# Reshaping a nanobody against a TF-B3 domain

Our starting design was a nanobody that rested its CDR1 and CDR3 loops on a largely hydrophobic patch of its target, a TF-B3 domain-containing protein from malvids. Every structure and every effect on binding here was computed, so take them as plausible predictions rather than measurements.

The target, possibly one domain of the full protein: MKMISKLLTNTDVEKSLLVPSSSLGVLPFEEGHFFNINVIDKVGKAWSFPCFIQQSEGIESSVVSVGWLKFLCDRDVRVGDMVFLHQESMDDDSTGTGAQLKIEVKRKIRLLGEDIWAAVE

The starting nanobody: EVQLVESGGGVVQPGGSLRLSCAASGSTFGFNFMNWYRQAAGIERELIATISISGNTKYVDSVKGRFTISRDNSENTMYLQMNSLRAEDTGLYYCAAASVDRWWGGIYWGQGTLVTVSS

In silico complex, binder last:
């Protein structure tokens, strides 16, 4: 079960979500490879995001650009929100297939003088 | 809506040349990557060449030195120059393009253009 948490930057909100390729279970083998990922949000809605692999400037592995802007518009996601992506396998029913990627977004709000992270819609 | 249309396929003798084109319509925005795929009968579609919006290219070994991918970003068109064609190059050639743009993000495929190399 993999988990990504990322505090959203201007680039993530204005262009595409950037994540390490290893975080999505994709083995990077060349720049320009593209695919869709399917994610389920907290209310059970399914989303298909176009992705492509690009080489990062460092010596780290490739970075995946995730085209999630339709989700941002639908959920009013903003810079400074935190996104969580986690991969869930189906149960142990002996097939071992059917990994599912879940997405949720939280926003810091001030309530009664305290900062808390609340789910976005 | 975005559409990709391939052209330039045909019948050619071994050692001959063809130039394939892939024109994109319905988009004012460039694609992050554009790719050529080849599908021979009974085989899965295989990526043979890729070109980024900045012009960086990559090829599979079987076409290196014989095929050249290029793109014209102002016309949103990609090309594949195919030289020294061999019988094994026969197949259906597809273009594909990827974008993460807010309005027309997605992965788009053409219908394919047939290349036949035979004497």
């Amino acid at each position: 079960m993999k988990m990504i948490s990322k505090l959203l930057t201007n680039t993530d909100v204005e262009k595409s979500l950037l994540v390490p390729s290893s975080s999505l279970g994709v083995l990077p083998f060349e720049e320009g490879h593209f695919f869709n990922i399917n994610v389920i949000d907290k209310v059970g809605k399914a989303w298909s995001f176009p992705c492509f692999i690009q080489q990062s400037e460092g010596i780290e592995s490739s970075v995946v650009s995730v085209g999630w802007l339709k989700f941002l518009c639908d959920r009013d996601v903003r810079v400074g929100d935190m996104v969580f992506l986690h991969q869930e396998s189906m149960d142990d029913d002996s097939t071992g297939t059917g990994a599912q990627l879940k997405i949720e977004v939280k926003r810091k709000i001030r309530l009664l003088g305290e900062d808390i992270w609340a789910a976005v819609e | 809506e975005v559409q990709l249309v391939e052209s330039g396929g045909g019948v050619v003798q071994p050692g001959g040349s063809l130039r394939l084109s892939c024109a994109a319509s319905g988009s004012t925005f460039g694609f992050n990557f554009m790719n050529w795929y080849r599908q021979a009968a009974g085989i899965e579609r295989e990526l043979i060449a890729t070109i980024s919006i900045s012009g960086n290219t990559k090829y599979v070994d079987s076409v290196k030195g014989r095929f050249t991918i290029s793109r014209d970003n102002s016309e949103n068109t990609m090309y594949l120059q195919m030289n020294s064609l061999r019988a094994e190059d026969t197949g259906l050639y597809y273009c594909a393009a990827a974008s993460v743009d807010r309005w027309w993000g997605g992965i788009y495929w053409g219908q394919g253009t047939l290349v036949t190399v035979s004497s």

Numbering runs sequentially along each chain, with no antibody scheme applied. Binder residues F33, N35, A96, A98 and I107 gathered around target F34, while binder N32, F33 and V100 met target F52. Binder R102 lay against target L69. Each step made one or more substitutions in the best design so far, which I will call the template.

## 1. R102→P

The short version for R102→P, in CDR3: binding was predicted to be far worse. Arginine had leaned on target L69, but with proline the nanobody could not be placed reliably. Proline restricts the backbone and removes an amide hydrogen, so it may have distorted the loop. The starting design remained the template.

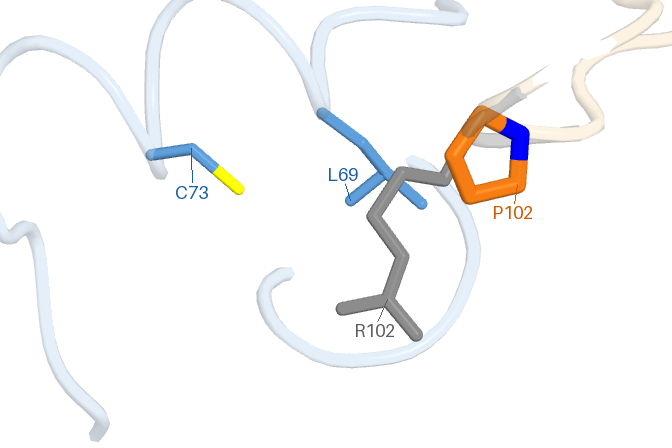
R102→P near target L69 and C73, with the old side chain in gray, the new one in orange and target residues in blue. Here and below, any dashes link polar atoms that lie close in one sampled model; a bond that most other predictions lack is treated as absent in the text.

## 2. A98→I/G105→N

What A98→I/G105→N did to predicted binding, relative to the template, was reduce it sharply. In CDR3, A98 had sat against target F34, and G105 had grazed target P50. The variant had no dependable pose. Isoleucine may have crowded the target's ring, or polar asparagine may have suited its surroundings poorly, but we cannot separate the two. Neither was kept.

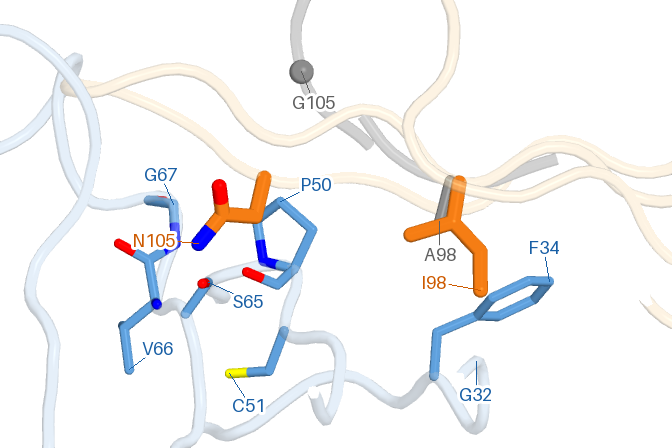
A98→I/G105→N, laid onto the earlier pose, with target residues including F34, P50 and S65.

## 3. K58→H/I107→R

Consider K58→H/I107→R. The modelled affinity fell far below the template's. Binder K58, in CDR2, had only brushed target E31, whereas I107, in CDR3, had nestled against target F34, F35 and P50. No convincing complex emerged afterwards. A charge on that hydrophobic surface is the natural suspect, although the histidine could have contributed. The template stood.

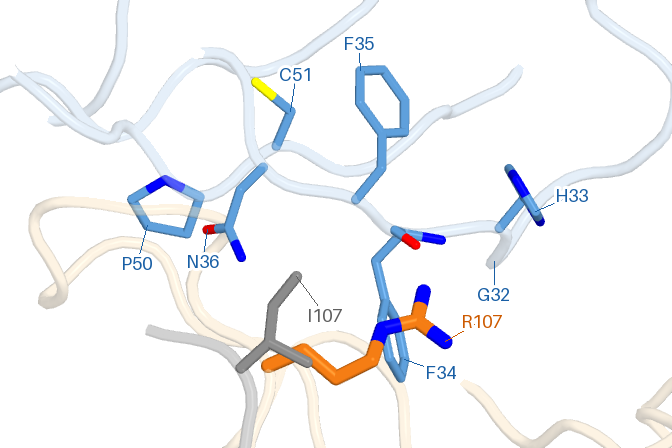
I107→R, superimposed on the earlier pose, near target F34, F35 and P50.

## 4. N35→Y

For N35→Y, in brief, the prediction was much weaker binding. This CDR1 asparagine had been tucked against target F34, and with tyrosine the binder's position became uncertain. My inference is that a large ring did not fit where the two surfaces already met closely. Asparagine stayed.

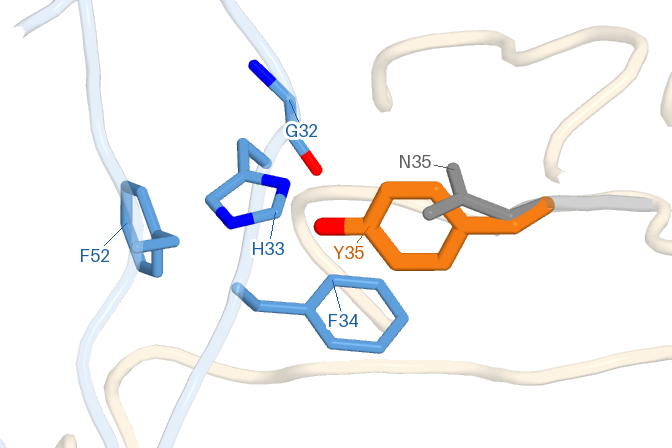
N35→Y, laid onto the earlier pose, with target G32, H33, F34 and F52.

## 5. G106→A

The effect of G106→A on computed binding was a large reduction. This CDR3 glycine had made only glancing contact with target P50, yet one added methyl group left no trustworthy pose. That contact hardly explains the loss. Perhaps the loop needed a backbone shape, or a close approach, that only glycine allows. The template was unchanged.

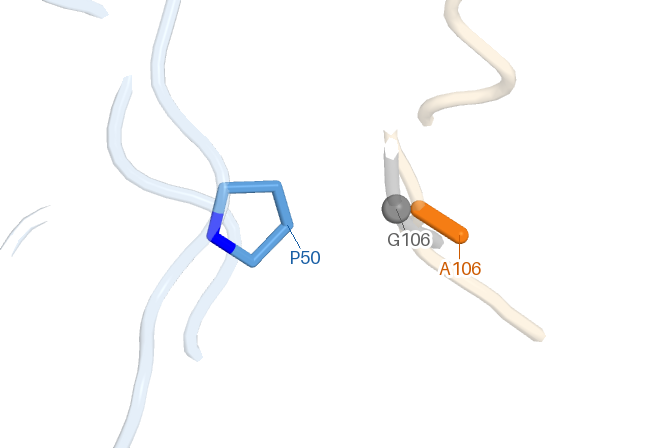
G106→A beside target P50.

## 6. F33→Y/R102→F

Now take F33→Y/R102→F. Predicted affinity rose, and this variant became the template. At binder position 33, the ring stayed against target E31, G32 and F52, lost contact with target F34, and gained a hydrogen bond to E31. At position 102, where arginine had reached only target L69, phenylalanine covered L69, K70 and C73. Either the new polar bond or the broader nonpolar contact could have helped, and this step alone could not tell us which.

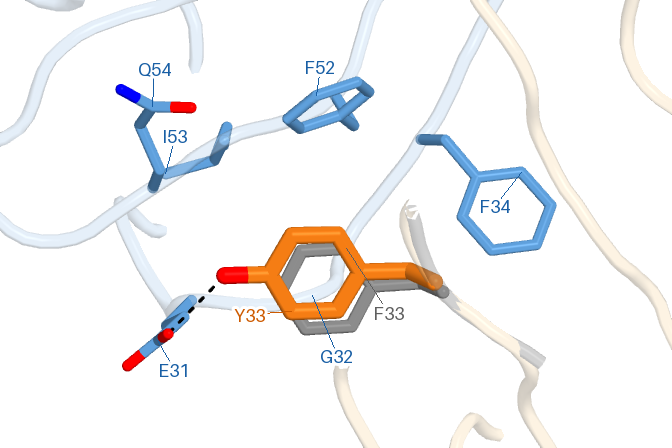
F33→Y among target E31, G32, F34 and F52.

## 7. S99→V

The short version for S99→V: weaker predicted binding. Serine and valine both merely skimmed target P50, and the differences appeared further along CDR3. Binder F102 lost target L69, K70 and C73, while binder W103 took over L69 and K70, and binder V100 picked up target P50. The branched side chain seems to have rearranged the loop, with new contacts that did not repay the old. We stayed with serine.

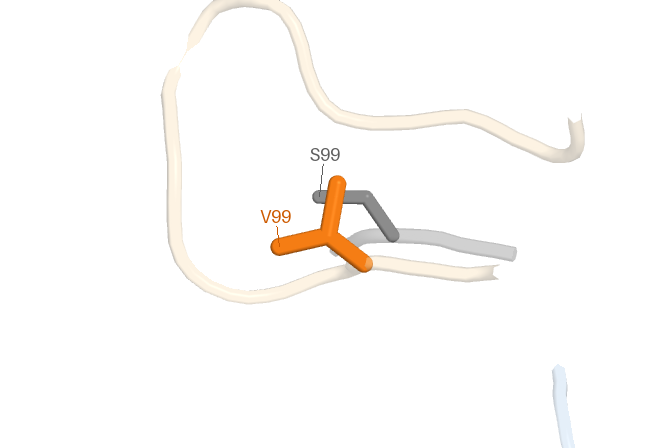
S99→V, with no target residue near enough to be drawn.

## 8. Y33→F

What Y33→F did to modelled binding was essentially nothing. Removing the hydroxyl cost the hydrogen bond to target E31, but the ring still lay against target E31, G32 and F52. This variant differed from the start only by R102→F, which suggests that F102 supplied most of the gain in step 6. An exposed hydrogen bond can be worth little, because water offers both partners an alternative. The template kept Y33.

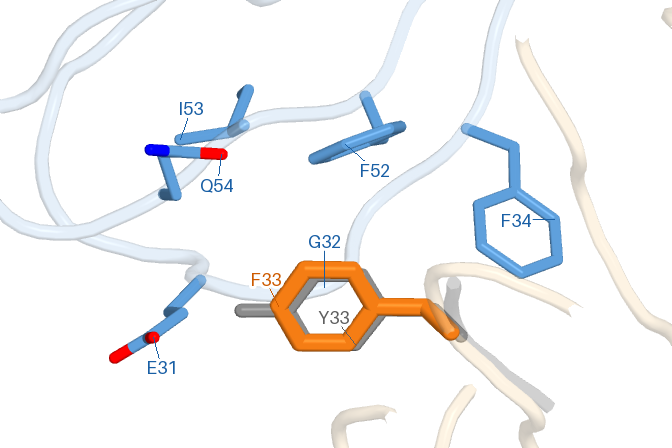
Y33→F with target E31, G32, F34 and F52.

## 9. N35→Y

Consider N35→Y again, this time on the template carrying Y33 and F102. Expected affinity dropped steeply. Here asparagine had both touched target F34 and hydrogen-bonded to the backbone of target G32, and tyrosine once more left the complex unresolved. The same result in two backgrounds suggested a tight spot suited to a compact polar side chain. The substitution was dropped.

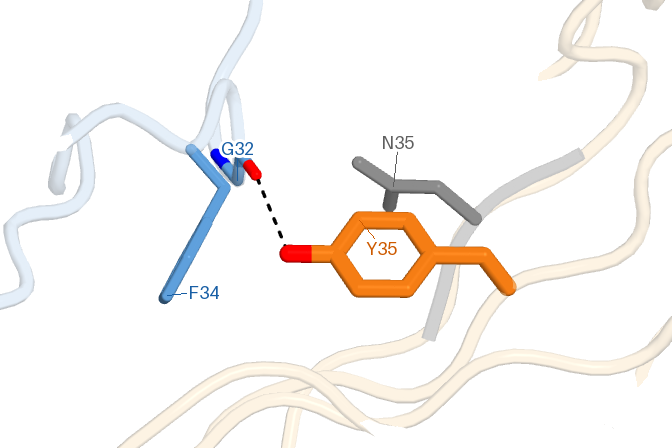
N35→Y next to target G32 and F34.

## 10. G105→F

In a phrase, G105→F gave better predicted binding. Where glycine had scarcely reached target P50, phenylalanine spread across target S16, P50, F52, S65, V66 and G67. The ring probably supplied buried surface that glycine could not.

The whole pose shifted as well. Binder V100 left target S16 and G67 for K15, binder A98 gained target F52, and binder Y37 formed a hydrogen bond to the backbone of target F34. Binder F102 came away from target L69. This variant became the template.

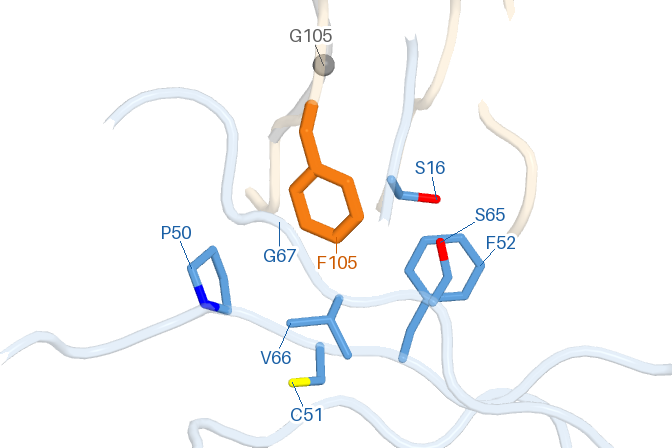
G105→F, with the old binder laid onto the new pose, among target S16, P50, F52, S65, V66 and G67.

## 11. Y33→W/V100→I

What Y33→W/V100→I did to computed binding was reduce it. In the shifted pose, binder Y33 had contacted target E31, G32, F34, F52 and Q54, with hydrogen bonds to E31 and the backbone of Q55. Tryptophan kept E31, F34 and F52 but made neither bond. Isoleucine at binder position 100 held target F52 and lost K15.

Binder N32 and A98 also parted from target F52, although binder Y37 gained contact and a hydrogen bond with target H33. Extra bulk at either position may have disturbed the fit. Neither substitution was carried forward.

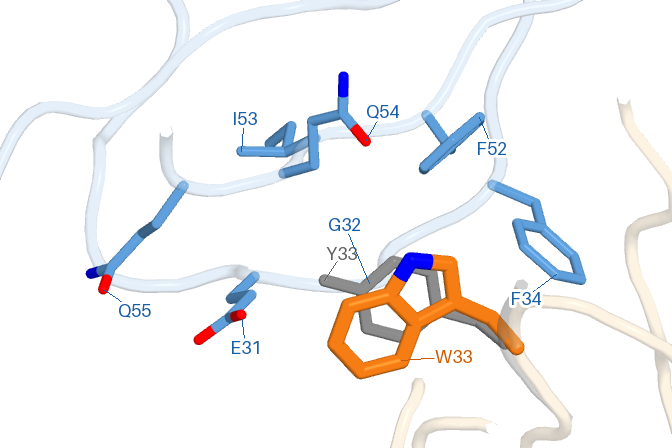
Y33→W near target E31, F34, F52, Q54 and Q55.

## 12. N56→R

Next, take N56→R, in CDR2. Relative to the template, predicted affinity went up. Asparagine had made no lasting contact with the target. Arginine lay along target E31, formed salt bridges with E31 and E57, and hydrogen-bonded to the backbone of target Q55. Its length and positive charge plausibly suited this acidic edge, outweighing the loss of binder Y37's bond to the target F34 backbone. R56 joined the template.

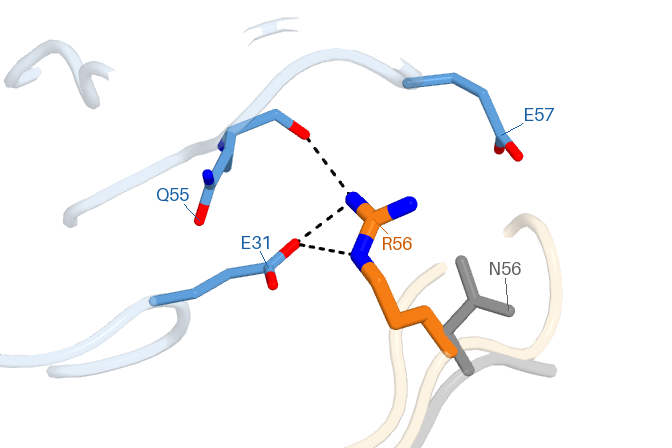
N56→R with target E31, Q55 and E57.

## 13. Y33→N

The short version for Y33→N: far poorer binding was predicted. Tyrosine had linked the target's aromatic F34 and F52 with polar partners at E31 and Q55, whereas asparagine yielded no reliable arrangement. An amide can form hydrogen bonds, but it presumably lacked the ring's reach and nonpolar surface. Tyrosine remained.

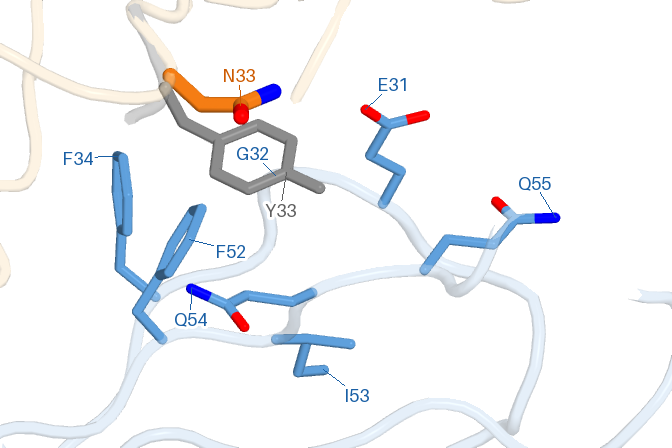
Y33→N amid target E31, F34, F52 and Q55.

## 14. I107→W

The effect of I107→W was to cut modelled binding substantially. Tryptophan retained isoleucine's contacts with target F34 and P50 and added F35 and N36. Elsewhere, however, binder Y33 and N35 both lost target F34, and binder R56 lost its bond to the target Q55 backbone. The larger ring may have acted as a wedge, gaining local contact at its neighbours' expense. The template kept isoleucine.

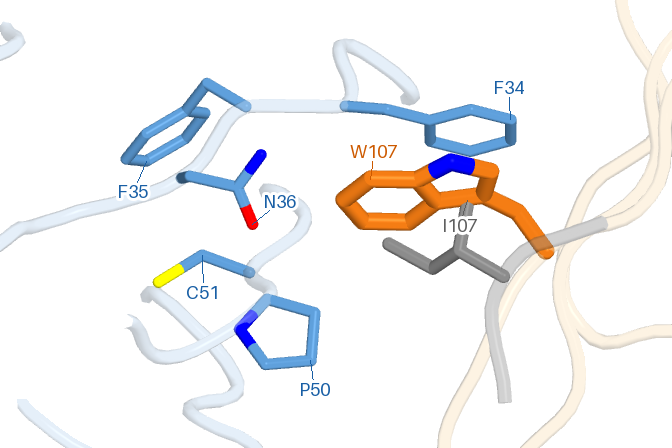
I107→W beside target F34, F35, N36 and P50.

## 15. Y33→D

Consider Y33→D. Computed affinity was greatly lowered, and no credible pose remained. Aspartate removed the ring that had covered target F34 and F52, and it may also have repelled target E31. Since neutral asparagine had fared badly too, the missing ring is the simpler explanation. The template did not change.

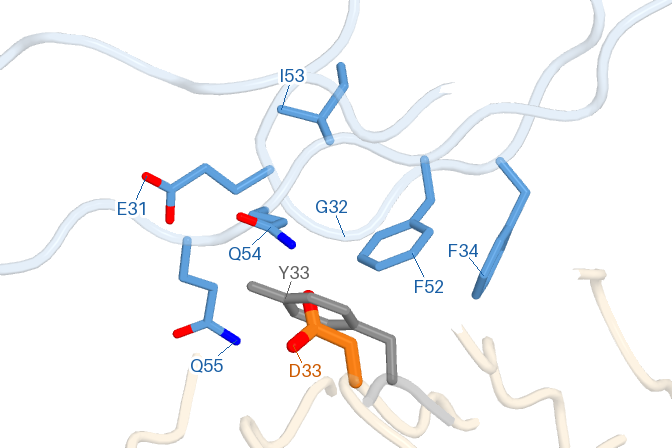
Y33→D in the vicinity of target E31, F34 and F52.

## 16. Y33→T/F105→G

For Y33→T/F105→G, the prediction was much worse binding. Threonine still touched target F34 and F52 but lacked tyrosine's hydrogen bonds and other contacts, while glycine gave up the whole patch beneath binder F105. The pose shifted: binder V100 returned from target K15 to S16 and G67, and binder I107 regained target F35. Binder F102 lost target E14, and binder R56 lost its bond to target Q55. With two rings removed together, we cannot apportion the damage. Both stayed in the template.

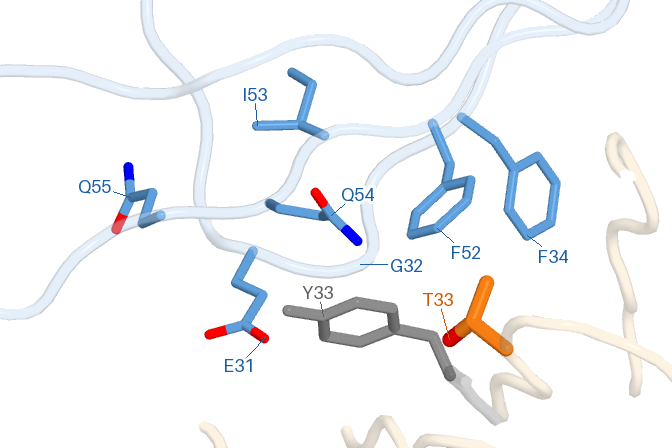
Y33→T with target E31, F34, F52 and Q54.

## 17. V100→K

What V100→K did to expected binding was weaken it. Valine had rested against target K15 and F52. Lysine kept F52, lay against target S65 and hydrogen-bonded to target S16, Q54 and S65, but binder R56 lost its salt bridge to target E57. The new bonds may not have covered that loss, or the cost of partly burying a positive charge near target K15. Valine was retained.

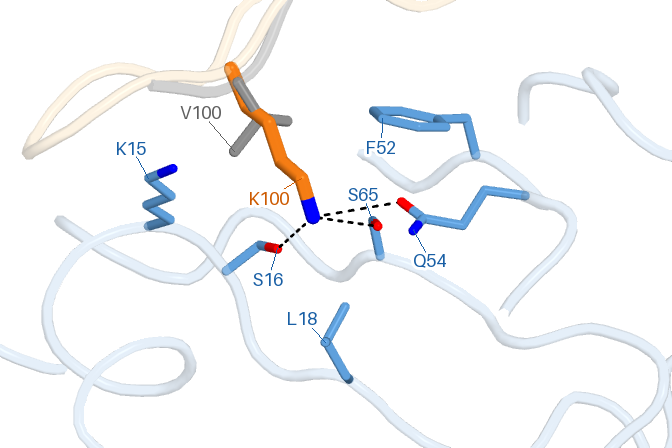
V100→K among target K15, S16, F52, Q54 and S65.

## The resulting design and what the target favors

The best design overall came from step 12 and carried F33→Y/N56→R/R102→F/G105→F. It was predicted to bind far better than the start, although its interface was modelled with only moderate confidence.

Its sequence: EVQLVESGGGVVQPGGSLRLSCAASGSTFGFNYMNWYRQAAGIERELIATISISGRTKYVDSVKGRFTISRDNSENTMYLQMNSLRAEDTGLYYCAAASVDFWWFGIYWGQGTLVTVSS

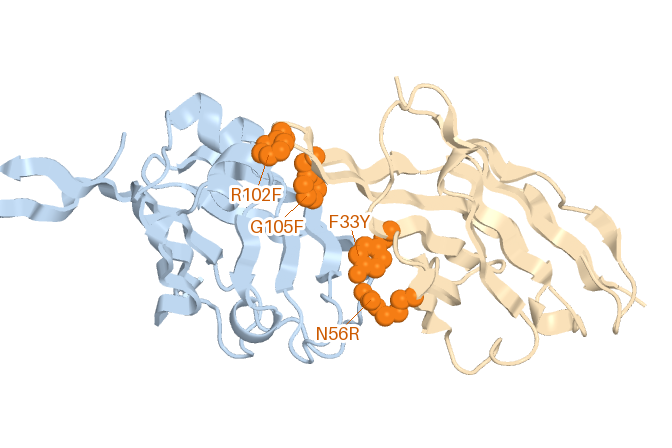
The whole final complex, with the target in pale blue, the binder in pale orange and the side chains that differ from the start as orange spheres.

The predictions favor a binder that fits closely over target F34, P50 and F52. Binder position 33 calls for a six-membered aromatic ring: phenylalanine matched tyrosine before the pose shifted, while short polar residues fared poorly. Phenylalanine at binder position 105 covers the surface from target P50 to G67. Around target F34, the preference appears to be for compact residues, with binder N35, A96 and A98 alongside a medium-sized aliphatic I107.

At the edges, the predictions favor arginine at binder position 56, facing target E31 and E57, and a small hydrophobe at position 100. Phenylalanine helped at position 102 in the earlier pose and ended up against target E14 and K15. Beside it, binder W103 met target V13 and shared a backbone hydrogen bond with E14.

They argue against large rings at binder positions 35 and 107, and against positive charge at 100 and probably 107. They also disfavor substitutions likely to constrain CDR3, namely valine at 99, proline at 102 and alanine at 106. On this target, added contacts were no guarantee of better predicted binding, so judge each one together with what it displaces.